Scientist: The site on this 4,5-dioxygenase is a mostly helical patch of aliphatic and aromatic side chains, with a glutamate and an arginine among them. How does a nanobody cover the greasy surface while satisfying the polar groups?

Target: MQRIKGYHAHVYFDASTIDQARVLCEEASRLFPLKMGRVHERPVGPHPDWSCQLSFDPQYIGVVLPWLALYRKGLVIFLHPNTGDELADHTDHAIWMGAMRPLDLSVF

Starting nanobody: QLQLVESGGGLVQAGGSMRLSCAASGTSIGDAVGWHRQAPGKQRELVAKIFWAFPIYDDSVKGRFTISRDNTKNTVYLQMNSLKVEDTAVYYCAAFSFSRGYTEYWGQGTQVTVSS

Predicted complex (target, then binder):
């Protein structure tokens, strides 16, 4: 059985929702022991949209996931575990809130 | 308007126990509430918080302190066991609201002094 070493939650946005997304990510980082990444104003890596990454330990999934569901207010969120198998983490293990978005899997 | 009042502080010998209480008034405490402390000359630091039923502790107090809440009394508690001199500080109750953006509510603090 694969071991989950952590989680990433990618908050997706565009120019019209960037302020909403920044506030959400900043509030999450104040509430939970997580690491807030850069607020990217262009697609990076596999992500088709602008995004901001939240990283946290597995023990917090049970509170971070429902908090994001309640407060994302229409923002799309891509959440996945980190198991060491990056392709599977972004495909078979993916959790989407709001909508599914096409990832660029060629980067794996 | 949420108001927070701490109680239960005082003097205790090292190795002893103490329970702090934080009574809320005006509105219910809501989902996120916790304790911070500030020793003289130091910055205020997190001790413990609880979101819903999920507690988060600073590493320095894990295994010694337990946070809990009683929603029927609109009160949050901090049980402090195996106290050390370095736990000496003013302890503040804090509640956090997200309904109109991020807002913090703070009590006035209660002194905890741990003597050797």
């Amino acid at each position: 059985m694969q071991r989950i070493k952590g989680y990433h939650a990618h908050v997706y946005f565009d120019a019209s929702t960037i302020d909403q997304a920044r506030v959400l990510c900043e509030e999450a980082s104040r509430l939970f022991p997580l690491k807030m990444g850069r607020v990217h104003e262009r697609p990076v890596g596999p992500h088709p949209d602008w995004s901001c990454q939240l990283s946290f330990d597995p023990q917090y999934i049970g509170v971070v996931l429902p908090w994001l569901a309640l407060y994302r207010k229409g923002l799309v969120i891509f959440l996945h575990p980190n198991t060491g198998d990056e392709l599977a983490d972004h495909t078979d293990h993916a959790i989407w809130m709001g909508a599914m978005r096409p990832l660029d899997l060629s980067v794996f | 308007q949420l108001q927070l009042v701490e109680s239960g502080g005082g003097l205790v010998q090292a190795g002893g126990s103490m329970r702090l209480s934080c009574a809320a008034s005006g509105t219910s405490i809501g989902d996120a509430v916790g304790w911070h402390r500030q020793a003289p000359g130091k910055q205020r630091e997190l001790v413990a918080k609880i979101f819903w039923a999920f507690p988060i502790y600073d590493d320095s107090v894990k295994g010694r302190f337990t946070i809990s809440r009683d929603n029927t009394k609109n009160t949050v508690y901090l049980q402090m066991n195996s106290l050390k001199v370095e736990d000496t500080a003013v302890y503040y109750c804090a509640a956090f609201s997200f309904s109109r953006g991020y807002t913090e509510y703070w009590g006035q603090g209660t002194q905890v002094t741990v003597s050797s």

Colleague: All structures and binding effects here come from a prediction model, not from laboratory measurement. Numbering is sequential along each chain, with no antibody scheme. At the start, the binder's CDR2 residues F51, W52, F54 and I56 cover target L31, F32, P33, Y60, V63, P66, W67 and L70, while its K49 hydrogen bonds to the backbone of target R30 and L31. In CDR3, F98 meets target L31 and Y71, and Y102 rests against target R30.

Scientist: What does F54Y/F98M/Y102R do to the nanobody?

Colleague: It makes a poorer predicted binder, so the start remains the working design. The model cannot place the variant reliably. F54, which lies against target Y60 and V63, acquires a hydroxyl, and CDR3 loses two rings. An arginine near target R30 might also be repelled.

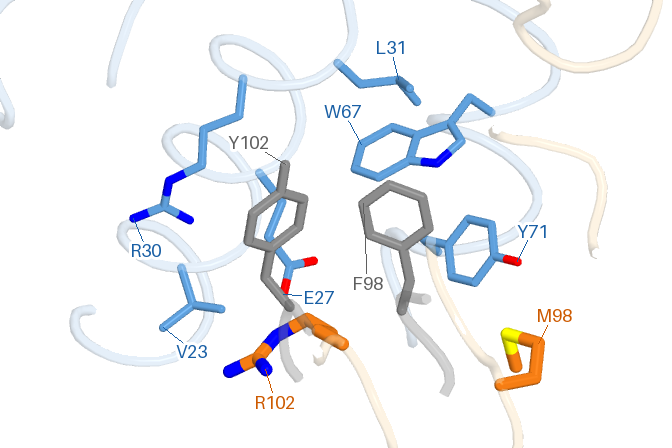
F98M/Y102R overlaid on the earlier pose near target R30, L31 and Y71, with old side chains gray, new ones orange and target residues blue. Only one of the repeated predictions is pictured each time, with dashes for its possible hydrogen bonds; the discussion ignores those that don't recur across predictions.

Scientist: And F51L/W52V/Y102E?

Colleague: That is less likely to bind, by the model, and its placement is uncertain. Binder F51 ordinarily touches target L31, F32, V63 and W67, and W52 covers target V63, P66 and L70. Shrinking both may leave this hydrophobic surface poorly covered.

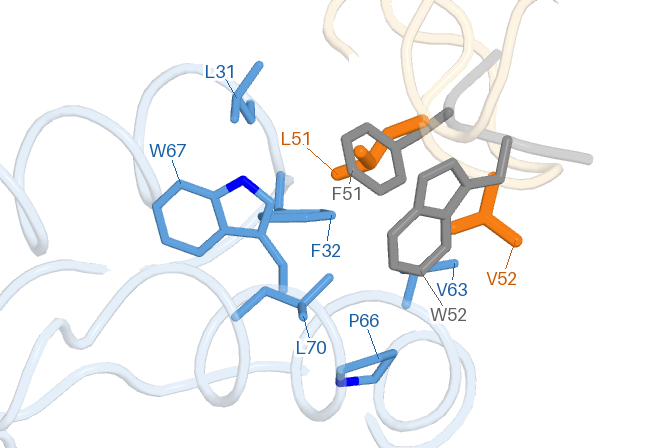
F51L/W52V with target L31, F32, V63, P66, W67 and L70.

Scientist: What about A53D in CDR2 with F96I in CDR3?

Colleague: A53D/F96I is a better predicted binder and becomes the working design. Neither position touches the target consistently, before or after. Binder W52 gains target W67 while F51 loses target V63, so the effect may be indirect, through loop shape. The contacts don't settle it.

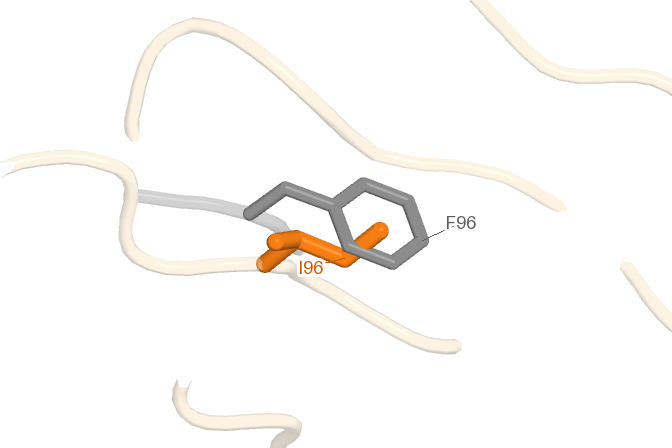
F96I, with no target residue near enough to draw.

Scientist: From there, how does A32R/I56V fare?

Colleague: It is predicted to bind far more weakly, with no dependable pose. A32 in CDR1 only grazes target L31, and a long, charged arginine may not fit there. Valine also shortens the side chain that meets target P33.

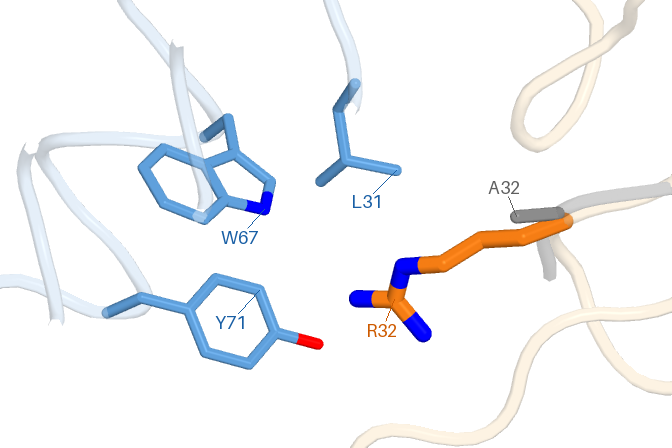
A32R superimposed on the earlier pose beside target L31, W67 and Y71.

Scientist: What happens with W52F/F98Y?

Colleague: The result is a far poorer predicted binder, which the model cannot position with confidence. In the working design, W52 spans target V63, P66, W67 and L70, and F98 meets target E27 and L31. Staying aromatic is apparently not enough: the smaller ring, the added hydroxyl or both could be responsible.

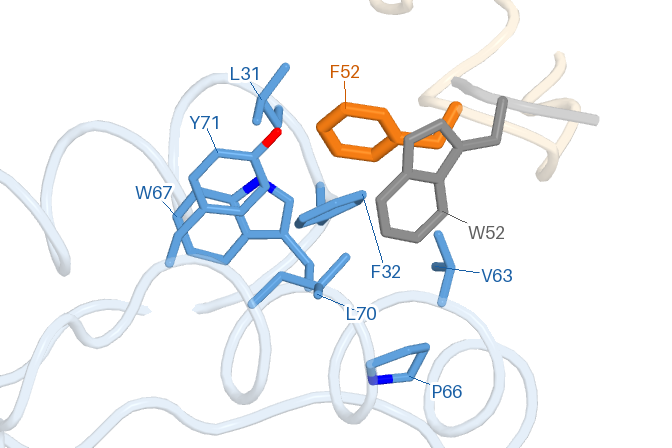
W52F laid over the earlier pose, with target V63, P66, W67 and L70.

Scientist: And D31V/W52I/Y102D?

Colleague: By the model, it is far less likely to bind, and no reliable new contacts emerge. D31 in CDR1 only brushes target Y71. More plausibly, isoleucine cannot match the tryptophan's broad face, or aspartate sits badly where Y102 touches target R30 and the acidic E27.

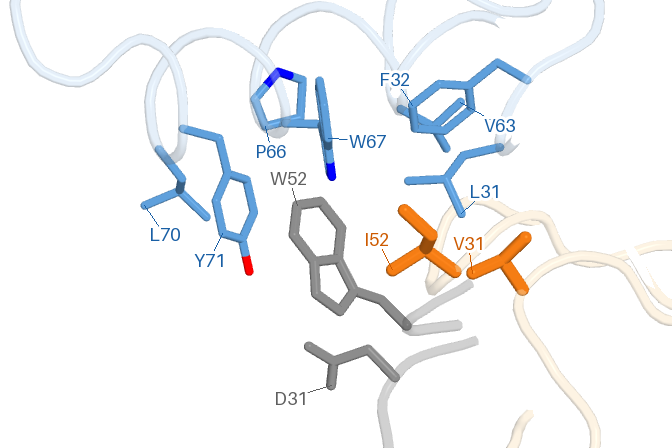
W52I/D31V with target V63, P66, W67, L70 and Y71.

Scientist: What comes of F51I/S99R/Y102F?

Colleague: A far better predicted binder, and the new working design. I51 keeps target L31 and F32 and exchanges W67 for V63. F102 keeps target E27, reaches W67 and Y71, and makes a backbone hydrogen bond with R30. Binder I56 picks up target Y60, and binder E104 forms a salt bridge with target R30, while R99 in CDR3 has no stable contact. The branched isoleucine may fit the hydrophobic patch better, but this step cannot apportion credit.

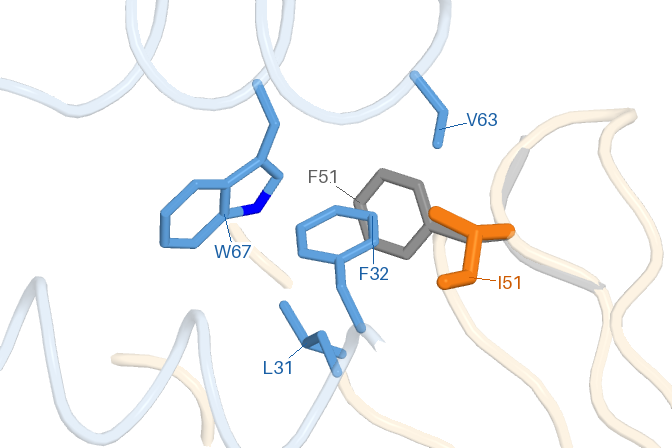
F51I among target L31, F32, V63 and W67.

Scientist: How about K49R/I51L?

Colleague: Predicted binding is weaker. R49 keeps the hydrogen bond to the backbone of target R30 but merely leans on L31, and L51 loses target L31. Binder I56 trades target Y60 for F32, and F102 adds target V23. A looser hold around L31 is a plausible cause.

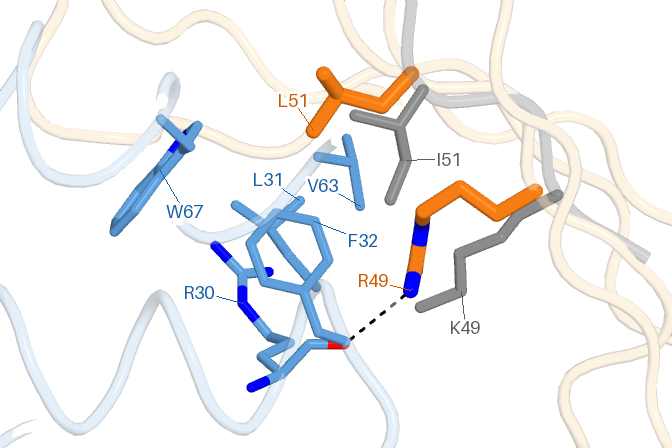
I51L/K49R with target R30, L31, F32 and V63.

Scientist: What does K49G/W52I/I56L give?

Colleague: A much poorer predicted binder, without a trustworthy pose. Glycine removes the amine that bonds to the target backbone, the tryptophan's ring is gone, and leucine reshapes the side chain facing target P33 and Y60. Any of these could matter.

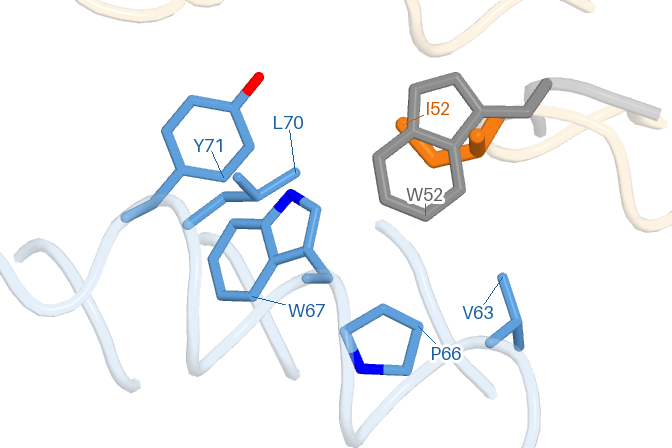
W52I overlaid on the earlier pose near target V63, P66, W67 and L70.

Scientist: And K49R/F98N?

Colleague: It is about as likely to bind, by the model, so the working design stays. R49 again loses the bond to target L31, and sits near the like charge of R30. N98 gives up target L31 and W67 but hydrogen bonds to Y71, as does binder D31. Among other shifts, I51 loses target L31 and F102 its bond with target R30. The new polar contacts may offset those losses.

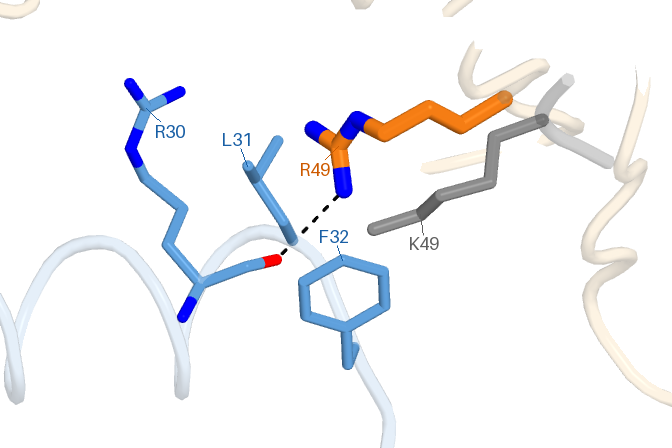
K49R beside target R30, L31 and F32.

Scientist: What is the effect of I51F/W52M/F102H?

Colleague: It is predicted to bind much more weakly, and the model settles on no convincing arrangement. Position 51 regains its bulk, flexible methionine replaces the flat tryptophan, and a more polar ring replaces the one against target W67 and Y71. Poorer hydrophobic fit is a reasonable guess.

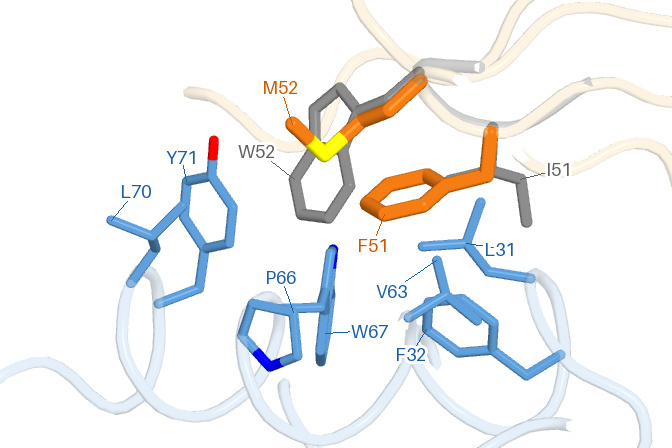
I51F/W52M placed on the earlier pose, with target L31, F32, V63 and W67.

Scientist: How does F98L/R99S/F102Y do?

Colleague: It is predicted to bind more tightly and becomes the working design. L98 keeps target L31 and Y71, and swaps packing against W67 for a backbone hydrogen bond. S99 now touches target Y71. Y102 leaves target E27, W67 and Y71 to lie against R30 and hydrogen bond to it. Binder R100 adds a backbone hydrogen bond with R30, though E104 loses its salt bridge. CDR3 seems to reseat as a unit.

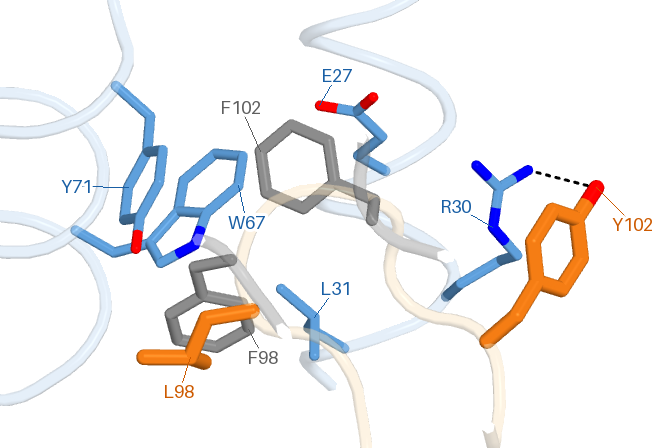
F98L/F102Y with target E27, R30, L31, W67 and Y71.

Scientist: What about S99R/G101W?

Colleague: That is a poorer predicted binder. R99 still meets target Y71 but brings positive charge near target K73. G101 skims target E27, R30 and L31, whereas W101 skims only E27. Binder R100 loses its bond to R30, Y102 its packing there, and I51 its contact with target L31, suggesting that bulk or repulsion displaces the loop.

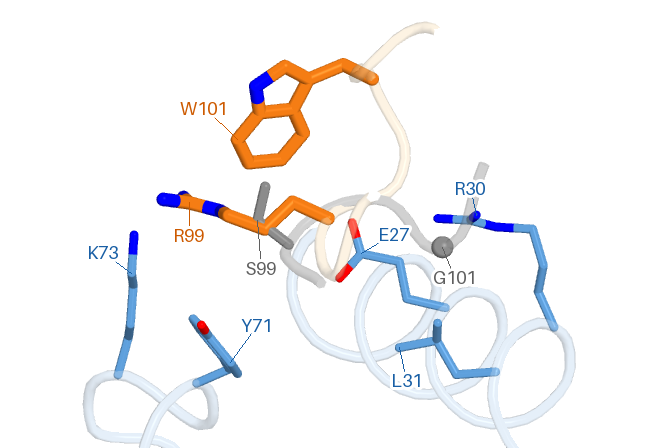
S99R/G101W with target E27, R30, Y71 and K73.

Scientist: And L98F/S99K?

Colleague: The model rates it less likely to bind. F98 keeps target Y71 and the backbone bond with W67, but rests against W67 instead of L31. K99 touches target Y71 as serine does. Losing L31 may matter, though such modest changes explain little.

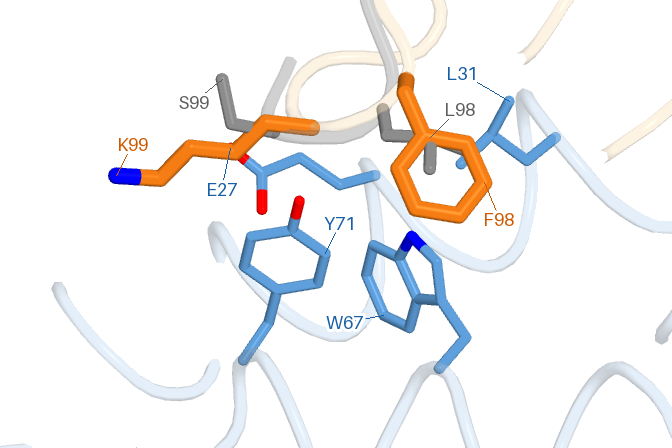
L98F/S99K near target L31, W67 and Y71.

Scientist: What follows from S97P/L98F/R100K?

Colleague: Weaker predicted binding. P97 gains a backbone hydrogen bond with target R30, where serine only brushes L31, and F98 touches target L31, W67 and Y71. However, the backbone bond at position 100 moves from target R30 to E27, S99 leaves target Y71, and Y102 no longer lies against R30. Since F98 retains L31 here, a shifted loop seems the likelier explanation.

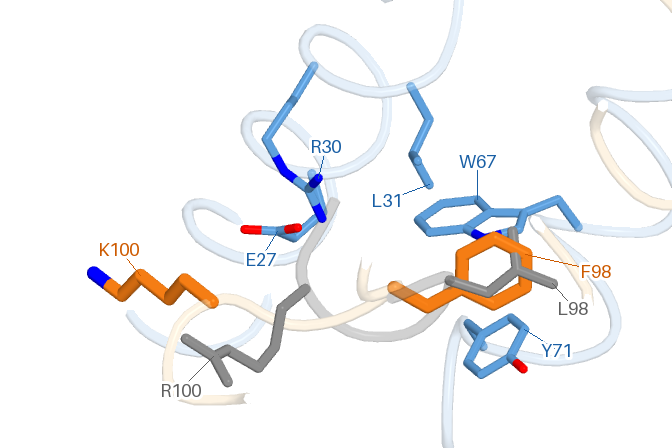
L98F/R100K with target E27, R30, L31, W67 and Y71.

Scientist: How does I51L/F54W/I56F compare?

Colleague: It is far less likely to bind, by the model. L51 loses target V63, W54 trades target Y60 for G62, and F56 adds target F32. Binder L98 gains packing against target W67, but K49 loses its bond to the backbone of target R30. The larger rings may push CDR2 out of position despite making new contacts.

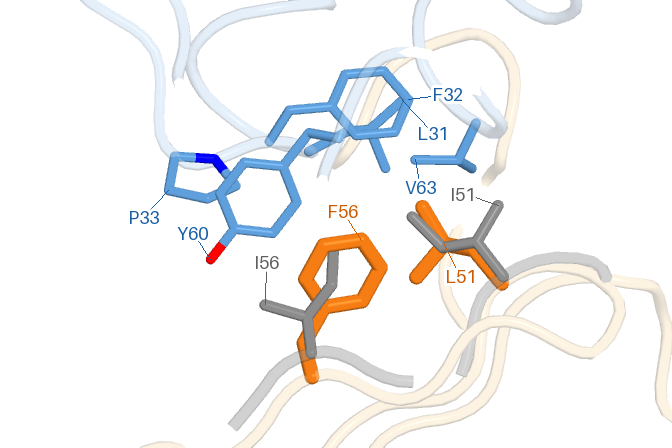
I56F/I51L with target L31, F32, P33, Y60 and V63.

Scientist: And S97T/G101T?

Colleague: It is a poorer predicted binder. Both original residues lightly touch the target, neither threonine holds a contact, and binder R100 loses its backbone bond with target R30. Branched side chains may hinder the loop shape that bond needs.

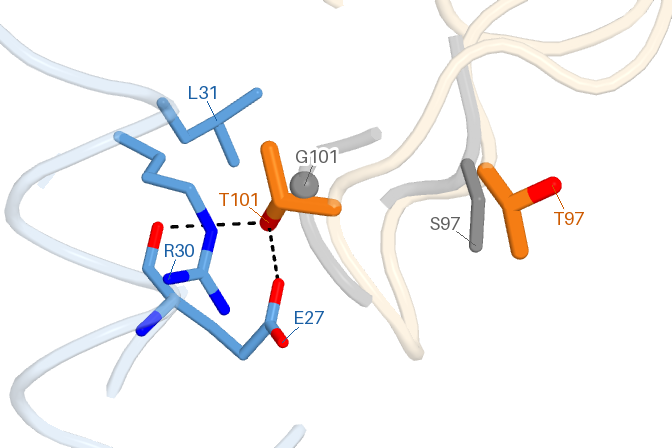
G101T/S97T near target E27, R30 and L31.

Scientist: Which design comes out best overall?

Colleague: The one from the F98L/R99S/F102Y step, a far better predicted binder than the start, with a confidently modelled interface. Positions 99 and 102 are back to their starting residues, so its net mutations are F51I/A53D/F96I/F98L.

Final nanobody: QLQLVESGGGLVQAGGSMRLSCAASGTSIGDAVGWHRQAPGKQRELVAKIIWDFPIYDDSVKGRFTISRDNTKNTVYLQMNSLKVEDTAVYYCAAISLSRGYTEYWGQGTQVTVSS

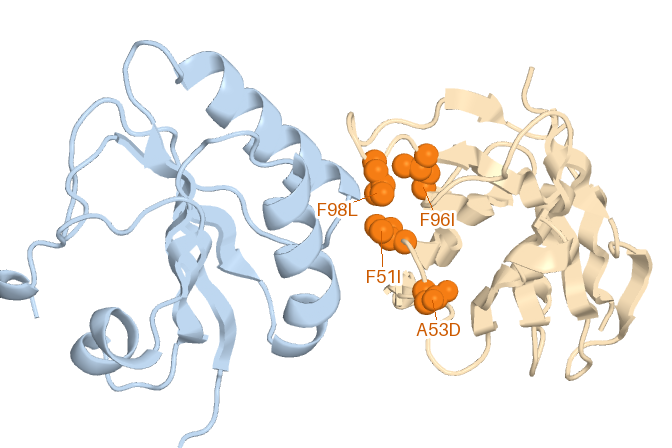
The whole final complex, with the target pale blue, the binder pale orange and side chains that differ from the start as orange spheres.

Scientist: So what does this target want from a binder?

Colleague: The predictions favor a closely fitted hydrophobic CDR2: branched I51 against target L31, F32 and V63, broad W52 across target V63, P66, W67 and L70, and aromatic F54 and aliphatic I56 around target Y60. Beside them, binder K49 supplies an amine to the backbone of target R30 and L31.

In CDR3 they favor leucine at 98 against target L31 and Y71, small residues at 97, 99 and 101, and R100 and Y102 holding target R30 by hydrogen bonds. These preferences depend on context, since R99 and F102 also appear in an improved design.

The mutations to avoid are those found only in poorer predicted binders: replacing W52, putting leucine at 51, enlarging 54, 56 or 101, or placing a charged residue at 102. Each comes bundled with other mutations, so their individual costs remain inferences, with keeping W52 the most often supported.